The starting design is an antibody Fv set against an NAD(P)-dependent oxidoreductase from Tetrasphaera, possibly a single domain of that enzyme.

Target: MSQPDYPITLDVTGRRVLVVGAGPVAERRIRRLLNSAALVDVVAPTATEGIAALADSGSLRWREREFEIEDLVSPRRAWLVHAATGIAGVDDLVGNTAAAEAIWCVRAGDSAKSAAWMPAVGVGRGAADGVQVAVTGGADPPRAPA

Starting design: VH: QVQLVQSGAEVKKPGASVKVSCKASGYTSTSYAIHWVRQAPGQGLEYMGWIYSYSGATNYAQKFQGRVTMTRDTSISTVYMEVRRLRSDDTAVYYCATNLDDKDVWGQGTLVTVSS VL: DIVMTQSPSSLSASVGDRVTITCRASQNISRWLHWYQHEPGKAPKLLIYAASILQGGVTSRFSGSGSGTDFTLTISTLQPEDFATYYCLQDWPEPLTFGGGTKVDIK

A model of the two together, with the target as the first chain:
Amino acid sequence: MSQPDYPITLDVTGRRVLVVGAGPVAERRIRRLLNSAALVDVVAPTATEGIAALADSGSLRWREREFEIEDLVSPRRAWLVHAATGIAGVDDLVGNTAAAEAIWCVRAGDSAKSAAWMPAVGVGRGAADGVQVAVTGGADPPRAPA
Amino acid sequence: QVQLVQSGAEVKKPGASVKVSCKASGYTSTSYAIHWVRQAPGQGLEYMGWIYSYSGATNYAQKFQGRVTMTRDTSISTVYMEVRRLRSDDTAVYYCATNLDDKDVWGQGTLVTVSS
Amino acid sequence: DIVMTQSPSSLSASVGDRVTITCRASQNISRWLHWYQHEPGKAPKLLIYAASILQGGVTSRFSGSGSGTDFTLTISTLQPEDFATYYCLQDWPEPLTFGGGTKVDIK
């Protein structure tokens, strides 16, 4: 089923992280990214009330439209992208373009197509390039303890 | 490591066009948004727009819409920026730049002089 | 378009001085503010990204602070190689916009 993983811890402080999709799964990932001081850039035509409130307060940027492949490289190249629309065609486009750009992509709900996965929580403070990445055999990684 | 190498300086008359090239070298399979920025003598930096070399898509700052065209030739890893209907106030050093993760890569600049 | 207002437009300083440059955005841009150094005859060089994070290979004499609309670049102990023009750049909404620049000259 699974191959041996190479877990790493990613320091996203001040890095542009693109999130494609703005549903409840996206919101959970966004809050983790904001807690890690990433510059969060969200692309989706609609968003949860939580994401909209974060955008209104200036905590993140919300581009209220559909994803375009240029979003991976403009205004700056994304350090990491989350494909979290739940629409396989869109999430595939994000993942395939990210692979072509050598950008790490985390896919919600499809570990077989992801080049990176969100681990059960260990908030990484690694050296400049530390990322914790885990591959699971299942669709639901464990929730991190508080 | 990506390097951006621009074409040489040009002198043009008002009403002409100029086409500046920006070649990415040092790697064979990289795709970038290439941004163009200019600086007129005694002035600050002015953002012009970008081209995404992978798709050929462009985005132009409003001031340059209609006079500037950006294109690419992926076979030689080169993007081009063309300014048409040149005026004396288009005299500037033109820079290309790419967005890499934690590195800025800029071309060396191309002086375009527009004089009668 | 977002207007980025830099102050001062120029200053004169001596080697060893502490230099402070400010940049104000016409609207909230969070931390999407970057500082560049531009020496005559060279391409611009990124110093600080995300308002406060030092770019790799840049001397720690440079520091940045601020969020929202007001941002500061500080050079703690000015060196001969620091005499240049400094620009802030915002990339919150398109189009990207630079501040007007701050020229730091030898006193």

All structures and binding outcomes here come from computation, not experiment. Binder residues are marked HC (heavy chain) or LC (light chain) and numbered sequentially along each chain; unmarked residues are the target's.

CDR-H2 lies against the helical residues Ile69, Glu70, Val73 and Glu101, while CDR-H3 reaches Arg15 and Arg77. CDR-L1 covers the strand residues Leu39, Asp41 and Arg61, CDR-L2 meets Thr13 and Gly14, and CDR-L3 spans Gly58 to Arg61 and the loop from Ser74 to Arg76.

## Round 1: HC 54

HC Tyr54, which rests against Ile69 from CDR-H2, is mutated to Arg. The result is a predicted gain, and this becomes the running best. The arginine forms a salt bridge with Glu101 and a hydrogen bond to the Ala100 backbone. A long, positive side chain probably suits this acidic helix end better than a ring does.

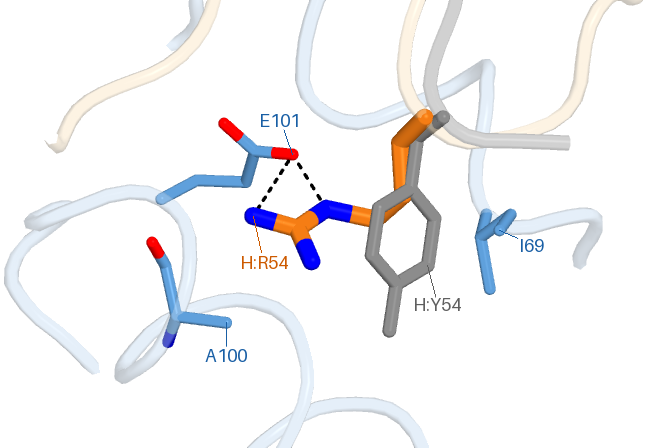
HC Tyr54 to Arg near Ile69, Ala100 and Glu101, with the old side chain gray, the new one orange and target residues blue. Only one of the repeated predictions is pictured each time, with dashes for its possible hydrogen bonds; a bond that most other predictions lack is treated as absent in the text.

## Round 2: LC 91 and 94

CDR-L3 takes LC Asp91 to Glu and LC Glu94 to Ser. The aspartate pairs with Arg76 and touches Pro75 and Arg61; the glutamate hydrogen-bonds to Ser74. Together they give a predicted loss and are dropped. LC Glu91 keeps the same contacts, but LC Ser94 finds no steady partner, and CDR-H2 loses hydrogen bonds to Ser74 and Glu70. Either mutation could be responsible.

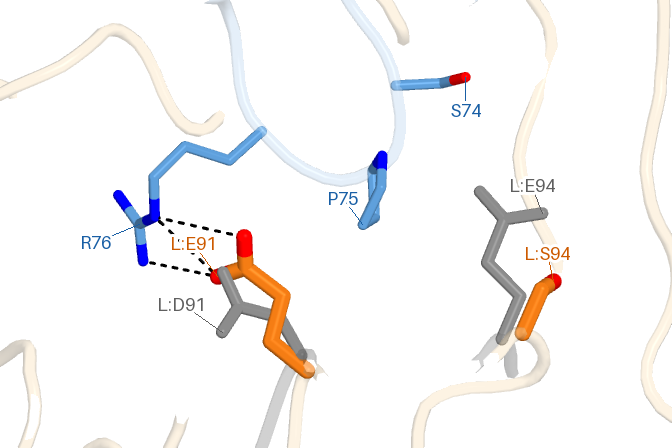
LC Asp91 to Glu and LC Glu94 to Ser, with Ser74, Pro75 and Arg76.

## Round 3: HC 52 and LC 50

HC Tyr52 to Met comes with LC Ala50 to Trp. The tyrosine lies across Ile69, Glu70, Val73 and Glu101, hydrogen-bonding to the last, and the alanine sits against Gly14 and Leu39. The predicted effect is strongly negative, so neither stays. The binder shifts, leaving HC Met52 touching only Glu70 and LC Trp50 against Arg16 and Leu39. Losing the ring, crowding a small site, or both may explain it.

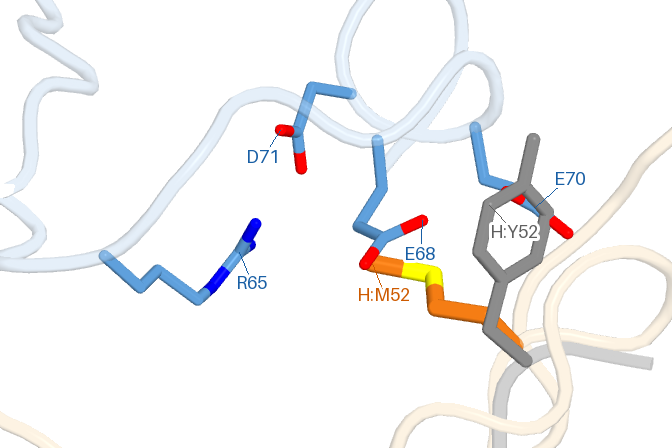
HC Tyr52 to Met, with the old binder laid onto the new pose near Arg65, Glu68, Glu70 and Asp71.

## Round 4: LC 94

LC Glu94 to Asp shortens the acid that hydrogen-bonds to Ser74. This is predicted to be harmless, and the running best stands. The aspartate only grazes Arg61, Ser74 and Pro75, suggesting that the original bond contributes little.

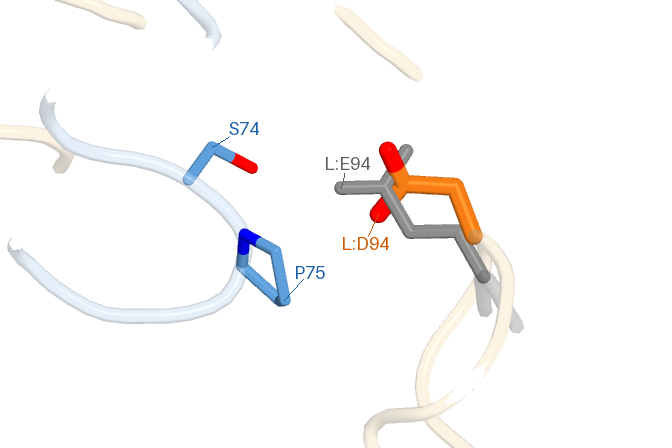
LC Glu94 to Asp beside Ser74 and Pro75.

## Round 5: HC 100

In CDR-H3, HC Leu100 to Asn replaces a residue whose backbone hydrogen-bonds to Arg76. The mutation is predicted to be helpful and joins the running best. The asparagine lies against Arg77, which also gains a bond to the HC Ser31 backbone, and HC Asn99 now bonds to the Pro75 backbone. Hydrogen bonds to Ser74 are lost, but a polar side chain plausibly fits this arginine-rich loop better than leucine.

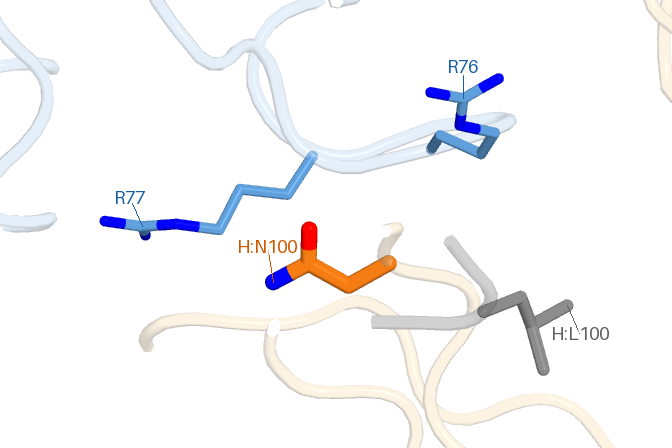
HC Leu100 to Asn beside Arg76 and Arg77.

## Round 6: LC 31

LC Arg31 hydrogen-bonds to the backbones of Ala37 and Ala38 and leans on Leu39. Changing it to Ile brings a large predicted loss, and the arginine stays. Isoleucine makes only faint contact with Leu39. The likely cost is the backbone bonding, which a hydrocarbon side chain cannot supply.

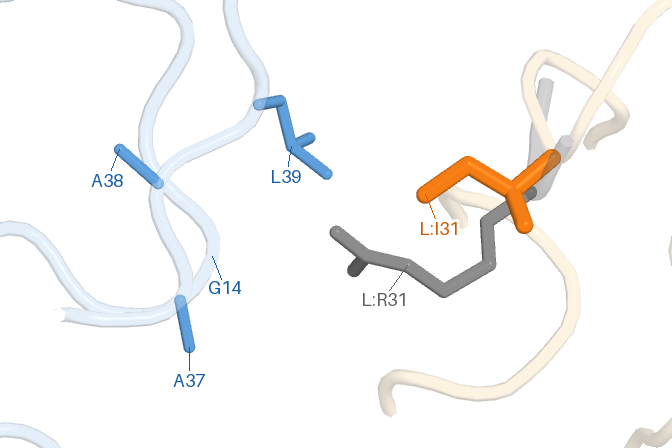
LC Arg31 to Ile, with Gly14, Ala37, Ala38 and Leu39.

## Round 7: HC 52

HC Tyr52 to Ser is tried alone, at the ring spanning Ile69, Glu70, Val73 and Glu101. It is predicted to be very harmful and is discarded. Serine hardly reaches Glu70, Val73 or Ser74, and HC Ala33 and HC Trp50 lose contacts with that helix. The tyrosine appears to provide both a broad packing surface and a hydroxyl placed for Glu101.

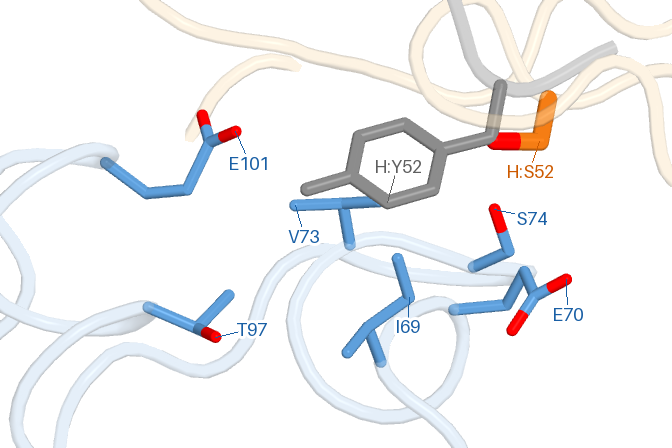
HC Tyr52 to Ser among Ile69, Glu70, Val73, Ser74, Thr97 and Glu101.

## Round 8: HC 99 and LC 32

This round combines HC Asn99 to Glu with LC Trp32 to Tyr. The asparagine bonds to the Pro75 backbone and touches Arg76, while the tryptophan covers Arg16, Leu39 and Asp41. The predicted effect is negative, leaving the running best unchanged. HC Glu99 bonds to the Arg77 backbone instead, and CDR-H1 loses contacts with Arg77. LC Tyr32 keeps Leu39 and bonds to the Val40 backbone, but gives up Arg16 and Asp41. The two effects cannot be separated.

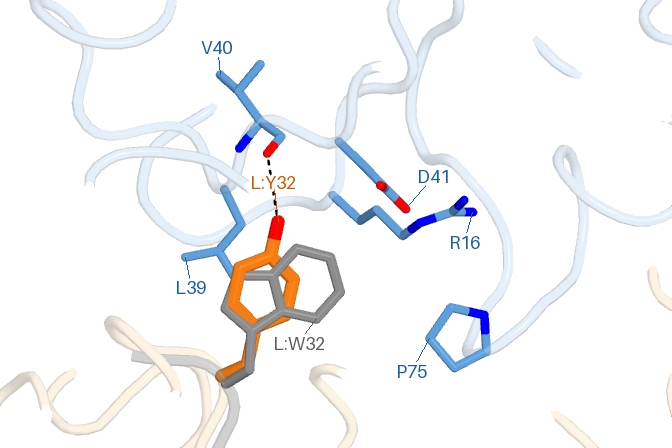
LC Trp32 to Tyr near Arg16, Leu39, Val40 and Asp41.

## Round 9: LC 49

LC Tyr49 to Phe removes the hydroxyl from a framework residue now in light contact with Gly14 and Arg15. The predicted effect is neutral, and the mutation is not carried forward. Phenylalanine rests against Arg15, so the hydroxyl seems dispensable.

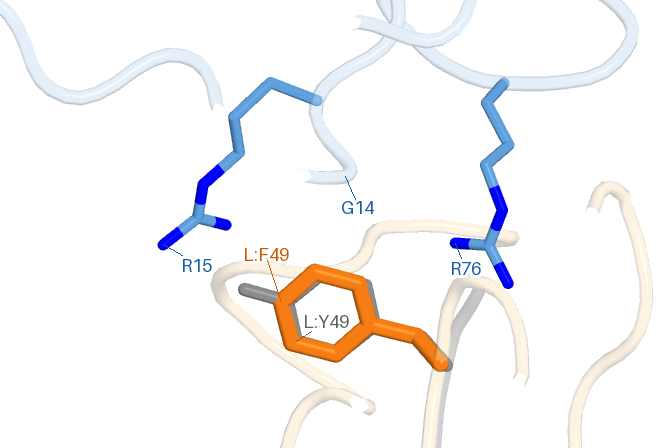
LC Tyr49 to Phe, with Gly14, Arg15 and Arg76.

## Round 10: HC 54

HC Arg54, touching Ile69 and salt-bridged to Glu101, is changed to Ile. A predicted loss follows, so arginine is retained. Isoleucine merely brushes Glu101 and does not take up the Ile69 contact. With both tyrosine and isoleucine trailing arginine, charge and reach look more useful here than hydrophobic bulk.

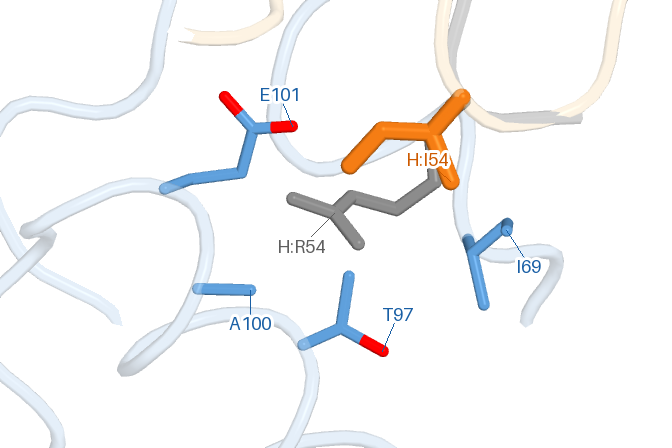
HC Arg54 to Ile near Ile69, Thr97, Ala100 and Glu101.

## Round 11: HC 52 and 99

HC Tyr52 to Val is paired with HC Asn99 to Glu. The old residues contact the patch from Ile69 to Glu101 and the Pro75–Arg76 loop, respectively. The pair is predicted to be harmful and is set aside. HC Val52 touches Glu70 and Val73 but loses Ile69 and Glu101, while HC Glu99 forms a salt bridge with Arg76. The outcome fits the other replacements of the tyrosine, although the glutamate may share the blame.

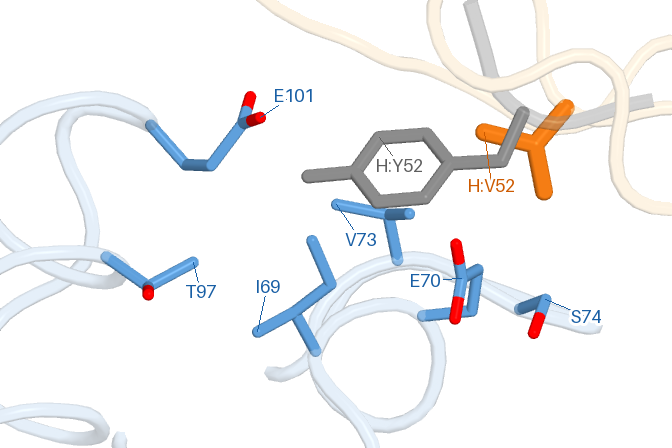
HC Tyr52 to Val among Ile69, Glu70, Val73, Ser74, Thr97 and Glu101.

## Round 12: HC 30

HC Thr30 to Asn alters a CDR-H1 residue that skims Glu101. Predicted binding holds level, and the threonine stays. Both the asparagine and HC Arg54 bond to the Ala100 backbone, but HC Arg54 leaves Ile69, so the changes may offset each other.

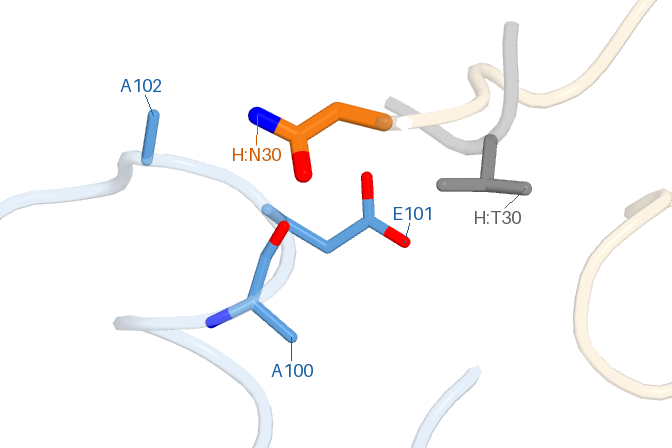
HC Thr30 to Asn beside Ala100, Glu101 and Ala102.

## Round 13: LC 30 and 32

CDR-L1 receives LC Ser30 to Asn and LC Trp32 to Arg. The serine bonds to the Gly58 backbone, and the tryptophan lies over Arg16, Leu39 and Asp41. The predicted effect is positive, and both enter the running best. LC Asn30 preserves the Gly58 bond. LC Arg32 keeps Leu39, bonds to the Val40 backbone and forms a salt bridge with Asp41, while LC Glu94 now pairs with Arg61 and Arg63. Tyrosine also reached Val40 in round 8, so the new charge pairs are a likelier explanation, though neither mutation is tested alone.

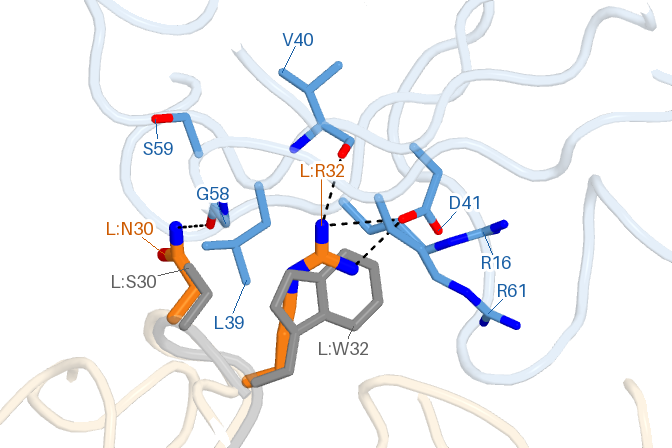
LC Trp32 to Arg and LC Ser30 to Asn, with Leu39, Val40, Asp41, Gly58 and Arg61.

## Round 14: HC 29

HC Ser29, in marginal contact with Ala100, becomes Gly. No real change is predicted, and the running best remains. Glycine is just as peripheral, which suggests the side chain does little at the interface.

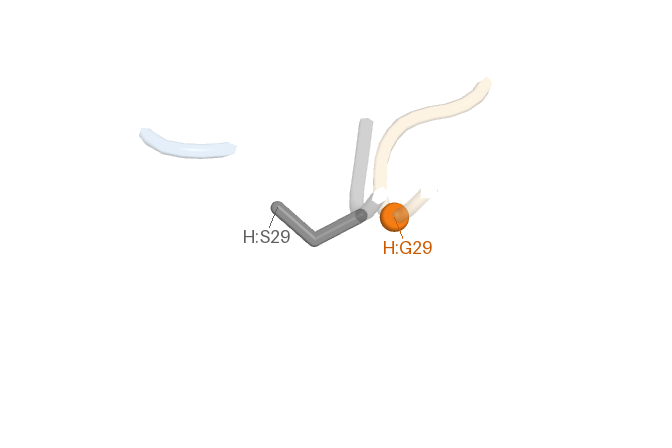
HC Ser29 to Gly, with no target residue close enough to be drawn.

## Round 15: LC 92

LC Trp92 to Tyr swaps a ring that contacts Gly58, Leu60 and Arg61, with a backbone bond to Arg61. The swap is predicted to be harmless but is not adopted. Tyrosine retains only the Arg61 contacts, including the bond, and these are apparently enough.

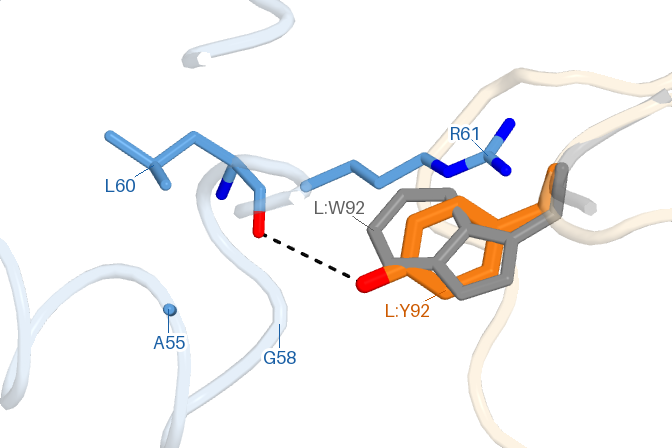
LC Trp92 to Tyr near Ala55, Gly58, Leu60 and Arg61.

## Round 16: LC 31

LC Arg31 to Phe puts a ring in place of the side chain that touches Leu39 and bonds to the Ala37 and Ala38 backbones. This is a predicted loss and is left out. Like isoleucine, phenylalanine scarcely meets Leu39 and makes neither bond, supporting the idea that this site needs a long hydrogen-bond donor.

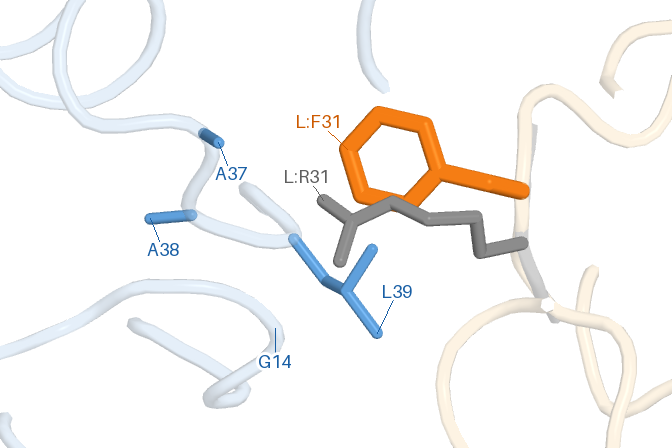
LC Arg31 to Phe, with Gly14, Ala37, Ala38 and Leu39.

## Round 17: HC 29 and 32

HC Ser29 to Leu accompanies HC Tyr32 to Met. The serine grazes Ala100, and the tyrosine rests against Arg77. Their combined predicted effect is neutral, so neither is kept. HC Leu29 has no lasting contact, and HC Met32 only brushes Val73 and Glu101. A restored bond from the HC Ser31 backbone to Arg77 may make up for the lost ring.

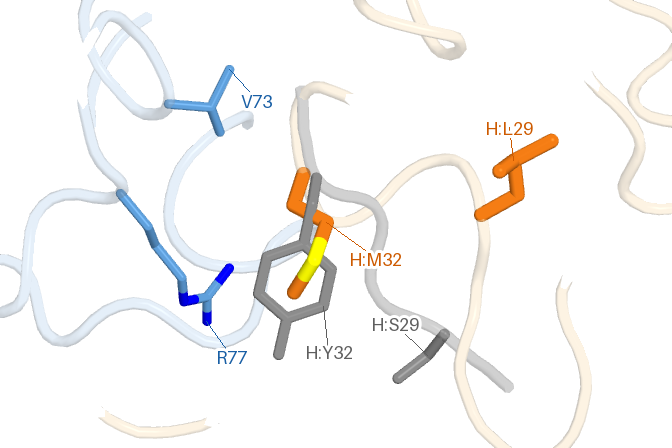
HC Tyr32 to Met and HC Ser29 to Leu, with Val73 and Arg77.

## The final design

The best design overall comes from round 13 and carries HC Tyr54 to Arg, HC Leu100 to Asn, LC Ser30 to Asn and LC Trp32 to Arg. It shows a large predicted gain over the start, with a confidently modelled interface.

Final design: VH: QVQLVQSGAEVKKPGASVKVSCKASGYTSTSYAIHWVRQAPGQGLEYMGWIYSRSGATNYAQKFQGRVTMTRDTSISTVYMEVRRLRSDDTAVYYCATNNDDKDVWGQGTLVTVSS VL: DIVMTQSPSSLSASVGDRVTITCRASQNINRRLHWYQHEPGKAPKLLIYAASILQGGVTSRFSGSGSGTDFTLTISTLQPEDFATYYCLQDWPEPLTFGGGTKVDIK

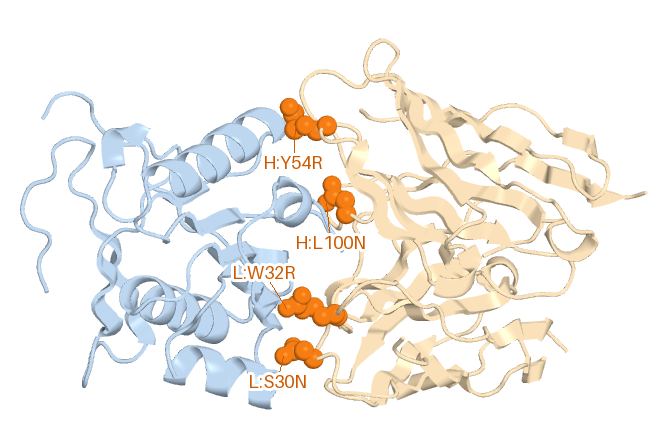
The whole final complex, with the target pale blue, the binder pale orange and side chains that differ from the start as orange spheres.

## What this target wants

The predictions favor tyrosine at HC 52, covering Ile69, Glu70 and Val73 while bonding to Glu101, and arginine at LC 31, reaching the Ala37 and Ala38 backbones. They also favor arginine at HC 54 beside Glu101 and polar asparagine at HC 100 beside Arg77. Arginine at LC 32 facing Asp41 is favored too, though only tested together with LC Asn30.

Acidic residues complement the target's arginines in the final model: HC Asp101 and HC Asp102 meet Arg15, LC Asp91 meets Arg76, and LC Glu94 meets Arg61 and Arg63. Their individual value is not established. HC 29, 30 and 32 and LC 49 and 92 tolerate the replacements tried, as does LC 94 with aspartate before its salt bridges form.

The predictions argue against smaller or nonaromatic residues at HC 52 and hydrophobic ones at LC 31 or HC 54. Glutamate at HC 99 and tryptophan at LC 50 also deserve caution, although each appears only in paired mutations with a predicted loss.